# Fitting a helical minibinder against an exposed loop

A protein loop poses a mixed chemical problem: its greasy side chains favor burial, while its backbone needs hydrogen-bond partners to replace displaced water. The target here, a DNA-binding protein from Bacillota, offers such a loop beside short strands. Nothing has been tested at the bench, so all structures and outcomes are computed.

Target sequence: MQNKLFLKTADICELLEVKQTLAYEIIGNLNKELEEQGYLTLRGKVPTKYFVKRFYGVEDTCEIPQEEGKEWFHA

Starting 84-residue minibinder: SSKKEEILEEMEELSKDFAENMEKMIERLKKYLEELPKASGEEREEIINKIVNLLENFTMIAAYFAQSFEELLEELEEEEEANQ

Modelled complex:
Amino acid sequence: MQNKLFLKTADICELLEVKQTLAYEIIGNLNKELEEQGYLTLRGKVPTKYFVKRFYGVEDTCEIPQEEGKEWFHA
Amino acid sequence: SSKKEEILEEMEELSKDFAENMEKMIERLKKYLEELPKASGEEREEIINKIVNLLENFTMIAAYFAQSFEELLEELEEEEEANQ
């Protein structure tokens, strides 16, 4: 999934199990958000990292309930 | 022939799109650099972050361009072999 820098409509269809029209609309909305933040975008493509962040929305704050035993550098 | 010509046209269009993004990146970078010496404190840090994010963003677009161009070159080679 994240071995691609950008996801295209077909990738979104497969990942979210949606039809092409909805997948294209999702990409367009995400790119509109990126452009409002000052980012350059590609027509019909969305950065994989941004898609993951928006659809798995807890990753930027997913460590709020941080467990002490989960610091991987302790092992 | 006609298929080969279509592949070459797609490569030209891809290059045009990349050039347009490069121009946008340069324009936005110049604007940030013009404002940077006028800013201090948190405002200055925000501009620096925007510059870094813009450059990282363009790096990904450049990687996309290189990968897509390579794929088109492979299609072009395949088309030439099919016409042998």
């Amino acid at each position: 999934m994240q071995n691609k820098l950008f996801l295209k409509t077909a990738d979104i269809c497969e990942l979210l199990e949606v039809k092409q029209t909805l997948a294209y609309e999702i990409i367009g909305n995400l790119n509109k958000e990126l452009e409002e933040q000052g980012y350059l975008t590609l027509r019909g493509k969305v950065p994989t990292k941004y898609f993951v962040k928006r659809f798995y929305g807890v990753e930027d704050t997913c460590e709020i309930p941080q467990e002490e035993g989960k610091e991987w550098f302790h092992a | 022939s006609s298929k080969k010509e279509e592949i070459l046209e797609e490569m030209e269009e891809l290059s045009k799109d990349f050039a347009e993004n490069m121009e946008k990146m340069i324009e936005r970078l110049k604007k940030y650099l013009e404002e940077l010496p006028k800013a201090s404190g948190e405002e200055r840090e925000e501009i620096i972050n925007k510059i870094v994010n813009l450059l990282e963003n363009f790096t990904m677009i450049a990687a996309y361009f290189a990968q897509s161009f390579e794929e088109l070159l492979e299609e072009l080679e395949e088309e030439e072999e099919a016409n042998q």

Each step mutates the incumbent, the best binder so far, and its mutations carry forward only if the variant takes over.

## The helices facing the loop

Step 1, N53L on helix 2, is predicted to bind as well as the incumbent, which stays. Asparagine rests against the target's Y39, whereas leucine only grazes it, and binder R28 picks up target L40. Extra hydrophobicity here seems to buy nothing.

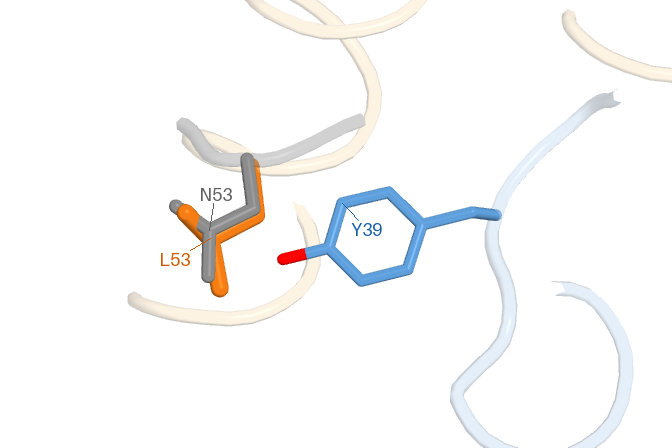
N53L beside target Y39, with the old side chain gray, the new one orange and the target blue. Throughout, dashed lines are the polar contacts of just the one model drawn; the text counts only contacts that most of the models share.

Step 2 combines R28E, N57H, F58S and I61V, and predicted engagement falls. In the incumbent, R28 and N57 hydrogen-bond to the target's backbone from G38 to L40, while F58 and I61 cover its L40 side chain. The variant has no reliable pose, so the damage cannot be assigned.

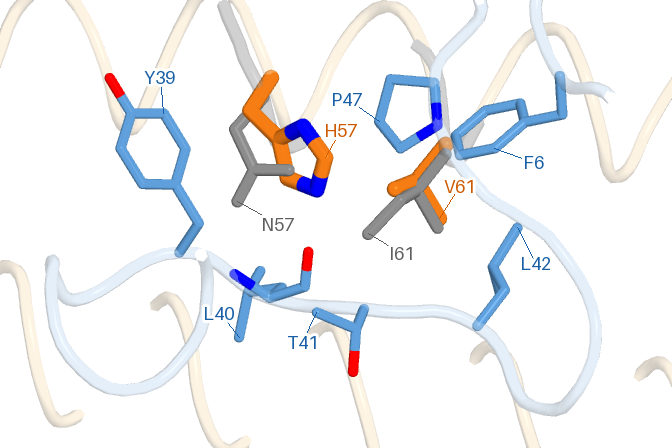
N57H and I61V laid onto the earlier pose, near target Y39, L40 and L42.

The bottom line on step 3, K24I, I61R and Y64L, is poorer predicted binding. No trustworthy complex emerges. Arginine plausibly suits the target's L40 and L42 badly, but the variant also replaces the lysine touching L40 and the ring spanning target F6, L42 and K45.

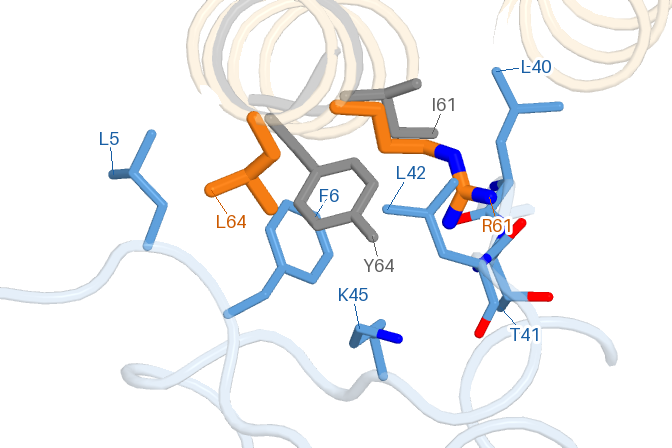
I61R and Y64L laid onto the earlier pose, near target F6, L40, L42 and K45.

Step 4, with D17Q, N21T and I61V, gives a worse predicted binder than the incumbent. Glutamine removes the charge paired with the target's R43, and valine shortens a side chain touching its loop leucines. Either could matter, but the variant's placement is uncertain.

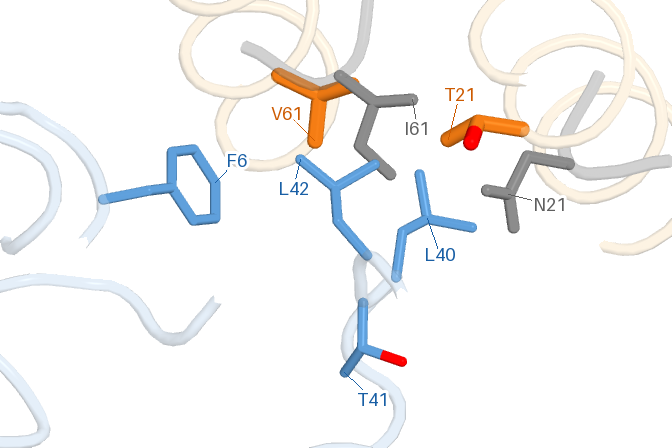
I61V and N21T near target F6, L40, T41 and L42.

In step 5, N21G, N57Q and A63T reduce modelled engagement. Again the pose is unresolved. Glycine may loosen helix 1, and glutamine may be too long to reproduce N57's hydrogen bond to the target's L40 backbone.

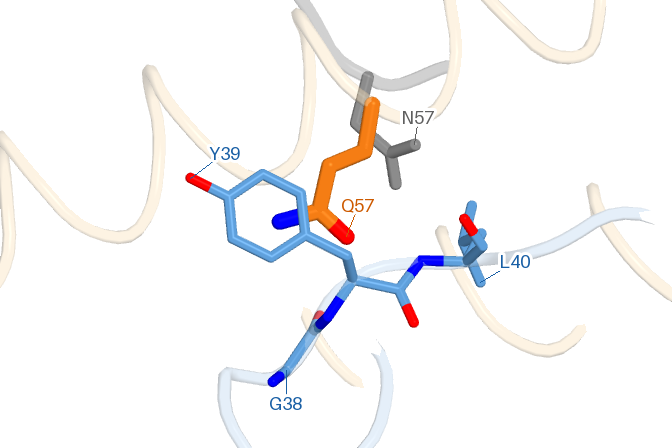
N57Q laid onto the earlier pose, near target G38, Y39 and L40.

For step 6, N57Y, F58V, I61V and Y64F, the prediction is poorer binding. Three of these alter side chains around the target's L40, and no dependable pose results. I61V has now appeared in several losing variants, but never alone, so its own cost is unknown. The starting design remains the incumbent.

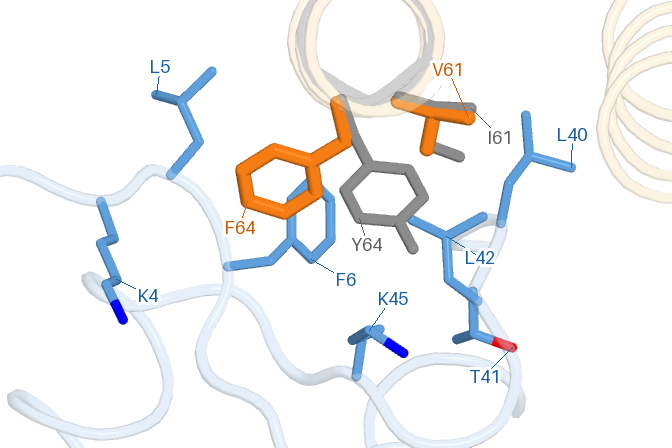
Y64F and I61V near target F6, L40, L42 and K45.

## Acidic side chains around the interface

Step 7, D17E on helix 1, yields a better predicted binder and a new incumbent. Aspartate forms a salt bridge with the target's R43; glutamate instead hydrogen-bonds to that residue's backbone and leans on neighboring L42. The extra methylene probably supplies both reach and packing surface. Binder R28 also gains a salt bridge to target E35.

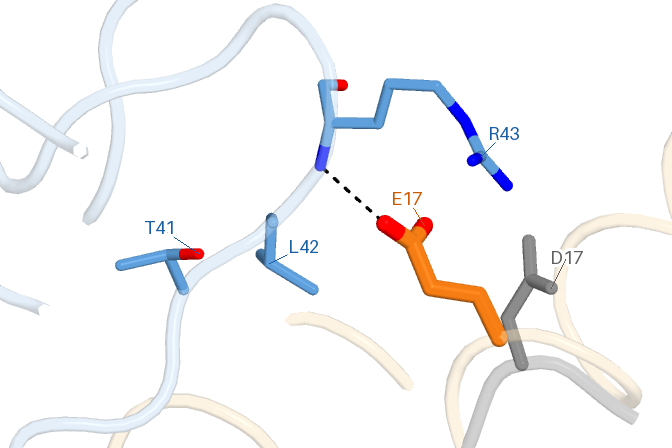
D17E beside target T41, L42 and R43.

Step 8, E56A, leaves computed engagement comparable and is not kept. Neither side chain at this helix 2 position steadily touches the target. Binder R28 loses its bridge to target E35, suggesting that this pairing contributes little.

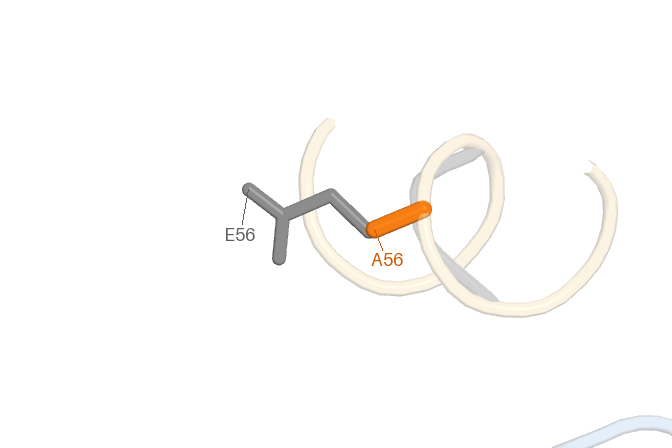
E56A, with no target residue close enough to draw.

Step 9 brings E17D, N53D and L54M, and the verdict is weaker predicted binding, so the incumbent holds. D17 returns to its salt bridge with target R43, undoing the earlier gain. D53 only brushes target Y39, M54 loses leucine's contact with target L40, and binder R28 releases target E35 and the Y39 backbone.

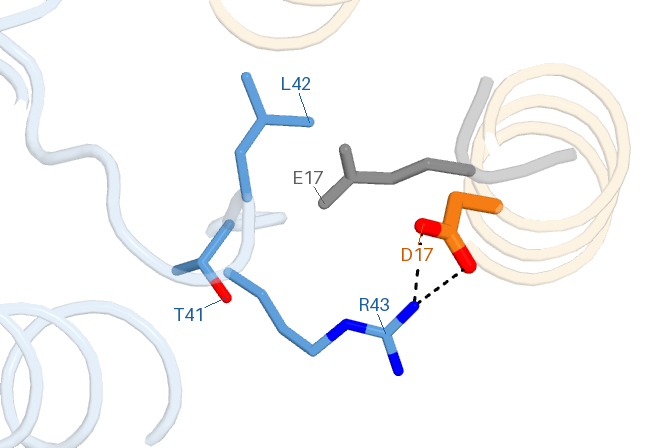
E17D beside target T41, L42 and R43.

## The target backbone from Q37 to L40

Step 10, with R28K, L55I and N57S, is predicted to bind better, and all three carry forward. The smaller serine preserves asparagine's packing against target Y39 and L40 and its bond to the L40 backbone. K28 trades arginine's polar contacts for packing on target L40, while position 55 stays out of contact.

Binder K50 now meets target G38, and N53 hydrogen-bonds to target Y39 and the Q37 backbone, although E17 and N21 lose their holds farther along the loop. The binder may be settling toward the Q37 end, but no single mutation can take credit.

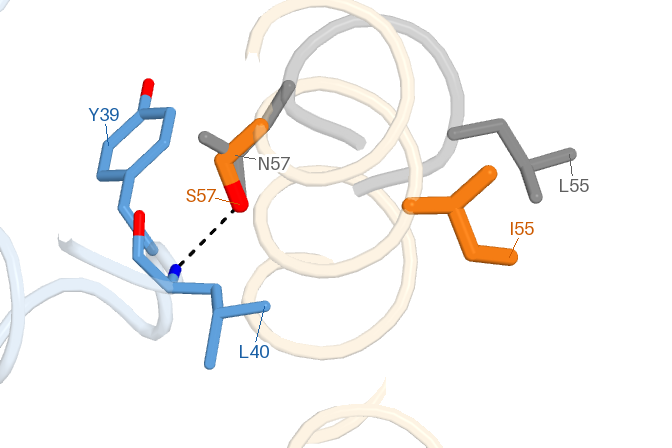
N57S and L55I near target Y39 and L40.

With step 11, Y32F on helix 1, expected engagement is about the same, and tyrosine stays. Removing the hydroxyl costs only a glancing contact with target G38, while binder M60 gains one with target P47.

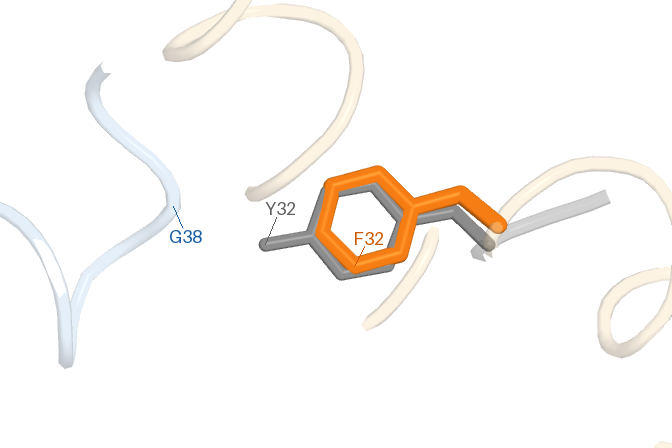
Y32F near target G38.

The upshot of step 12, N21A, M25F and R44A, is improved predicted binding, making this the incumbent. Positions 21 and 25 only skim the target loop before and after, and position 44 makes no steady contact, so local contacts don't explain the gain. Elsewhere, E17 forms a salt bridge with target K45, M60 reaches target P47, and Y64 adds target L5.

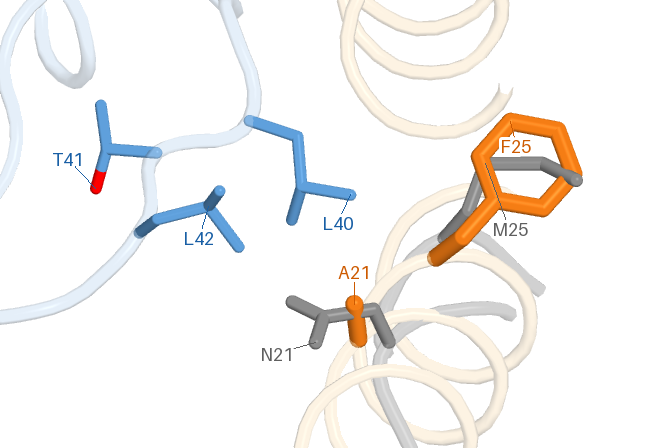
N21A and M25F near target L40, T41 and L42.

Step 13, combining E34K, L54T, A62S and F69I, produces a better modelled binder that takes over. Only position 54 steadily touches the target. Threonine keeps leucine's packing on target L40 and the backbone-to-backbone bond with G38, and adds another hydrogen bond to that glycine's backbone. A small hydroxyl side chain plausibly suits this half-polar spot, though the other mutations may contribute. E17 and F25 gain packing on target L42 and L40 respectively, while binder F65 leaves L42.

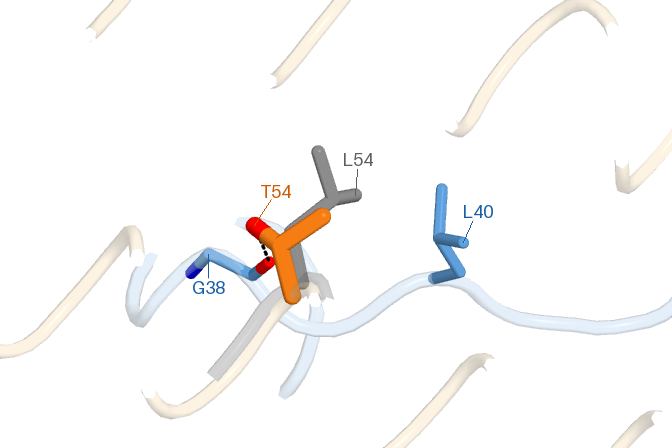
L54T beside target G38 and L40.

## Along helix 2, from the strands to the loop

In step 14, F25Y, N53T and M60F sharply reduce predicted engagement and are dropped. F60 keeps methionine's contacts with target F6 and P47 and adds L5, W72 and F73, while Y25 still covers target L40. However, T53 lacks asparagine's hydrogen bonds, and target G38 loses both K50's packing and its backbone-to-backbone bond with T54. A broader greasy patch and a new bond from K28 to target G38 apparently cannot compensate.

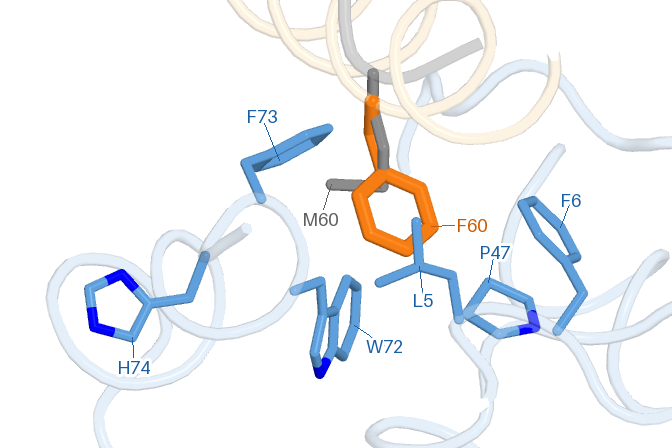
M60F with the old binder laid onto the new pose, near target L5, F6, P47, W72 and F73.

The bottom line on step 15, S57Y, is far poorer predicted binding, so serine stays. Serine tucks against target Y39 and L40 and bonds to the backbone there, whereas the tyrosine variant cannot be placed reliably. Since asparagine also fits, the likely problem is the ring's bulk.

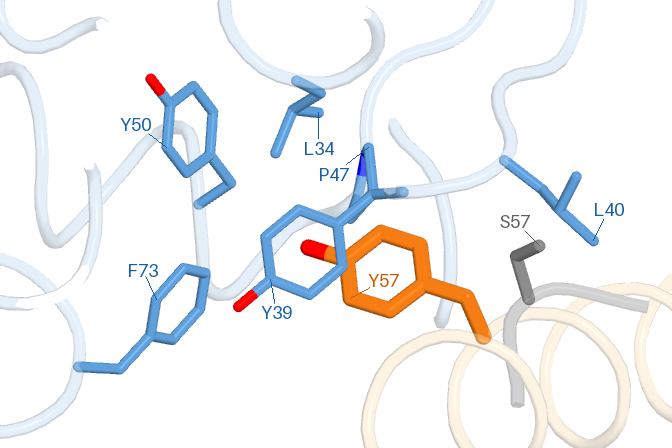
S57Y among target Y39, L40, P47 and F73.

Step 16, K50R, is computed to bind as well as the incumbent and is not adopted. Arginine keeps lysine's packing on target G38 and adds a hydrogen bond to the target's E36 backbone. At this edge, the new bond may merely replace one with water.

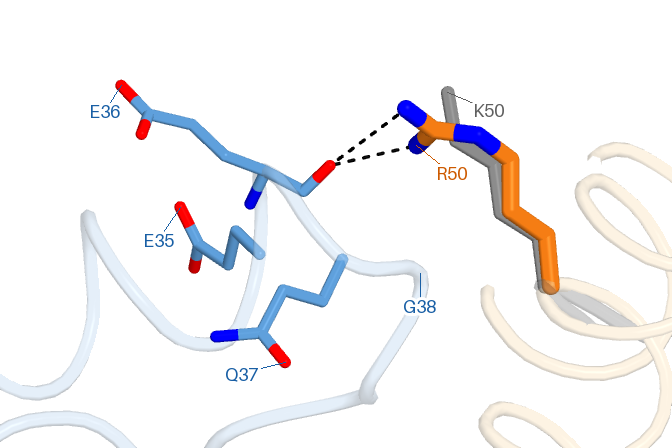
K50R near target E36, Q37 and G38.

## The two ends of the interface and its helix 1 flank

In step 17, E17M, A63L and Y64L lower modelled engagement greatly, and none is retained. Methionine loses glutamate's salt bridge to target K45 and most of its contact with L42. L64 keeps target F6 and K45 but gives up L5 and L42. Although L63 picks up target L5, M60 and I61 slip off target P47 and F6 respectively. Losing the charge, the ring or both could explain the drop.

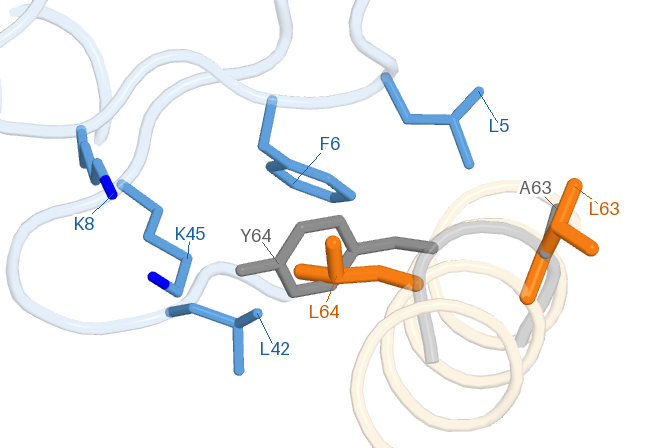
Y64L and A63L near target L5, F6, L42 and K45.

For step 18, K50N, the forecast is poorer binding, so lysine remains. Asparagine only grazes target Q37 and G38. Lysine and arginine both lie against that glycine, suggesting that length, perhaps with positive charge, matters here.

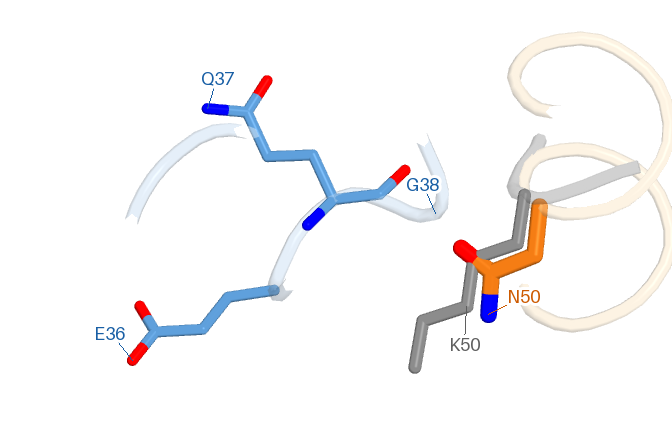
K50N near target E36, Q37 and G38.

Step 19, A21V, makes a worse predicted binder and is set aside. Both side chains scarcely reach target L40 and L42, but with valine, E17 loses target L42 and K45, even as F65 gains L42. The branched side chain may disturb how helix 1 sits.

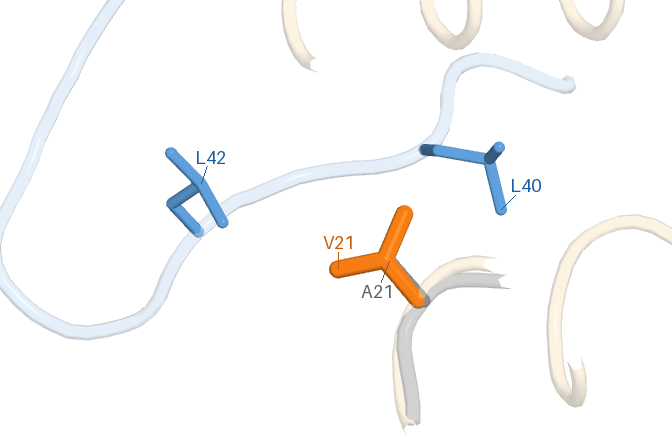
A21V with the old binder laid onto the new pose, near target L40 and L42.

## The whole interface

The best design comes from step 13 and is predicted to bind far better than the start. It carries D17E, N21A, M25F, R28K, E34K, R44A, L54T, L55I, N57S, A62S and F69I.

Final sequence: SSKKEEILEEMEELSKEFAEAMEKFIEKLKKYLKELPKASGEEAEEIINKIVNTIESFTMISAYFAQSIEELLEELEEEEEANQ

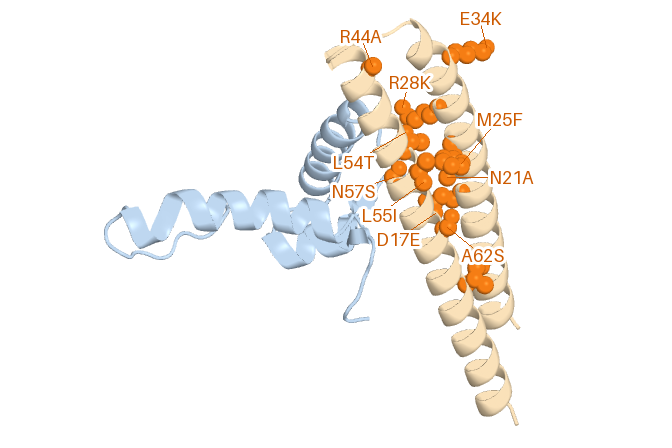
The final complex, with the target pale blue, the binder pale orange and side chains changed from the start as orange spheres.

The predictions favor surrounding the target's L40 with nonpolar surface from F25, K28, F58 and I61, while compact polar residues, N53, T54 and S57, hydrogen-bond to its backbone between Q37 and L40. M60 and aromatic Y64 cover the patch around target F6. At the ends, they favor glutamate at 17, near target L42 and K45, and a long basic residue at 50, against target G38.

They disfavor a bulky ring at 57, valine at 21 and asparagine at 50. Less certainly, because those mutations came in groups, they also warn against shrinking the hydrophobic center or trading polar anchors for more greasy contact.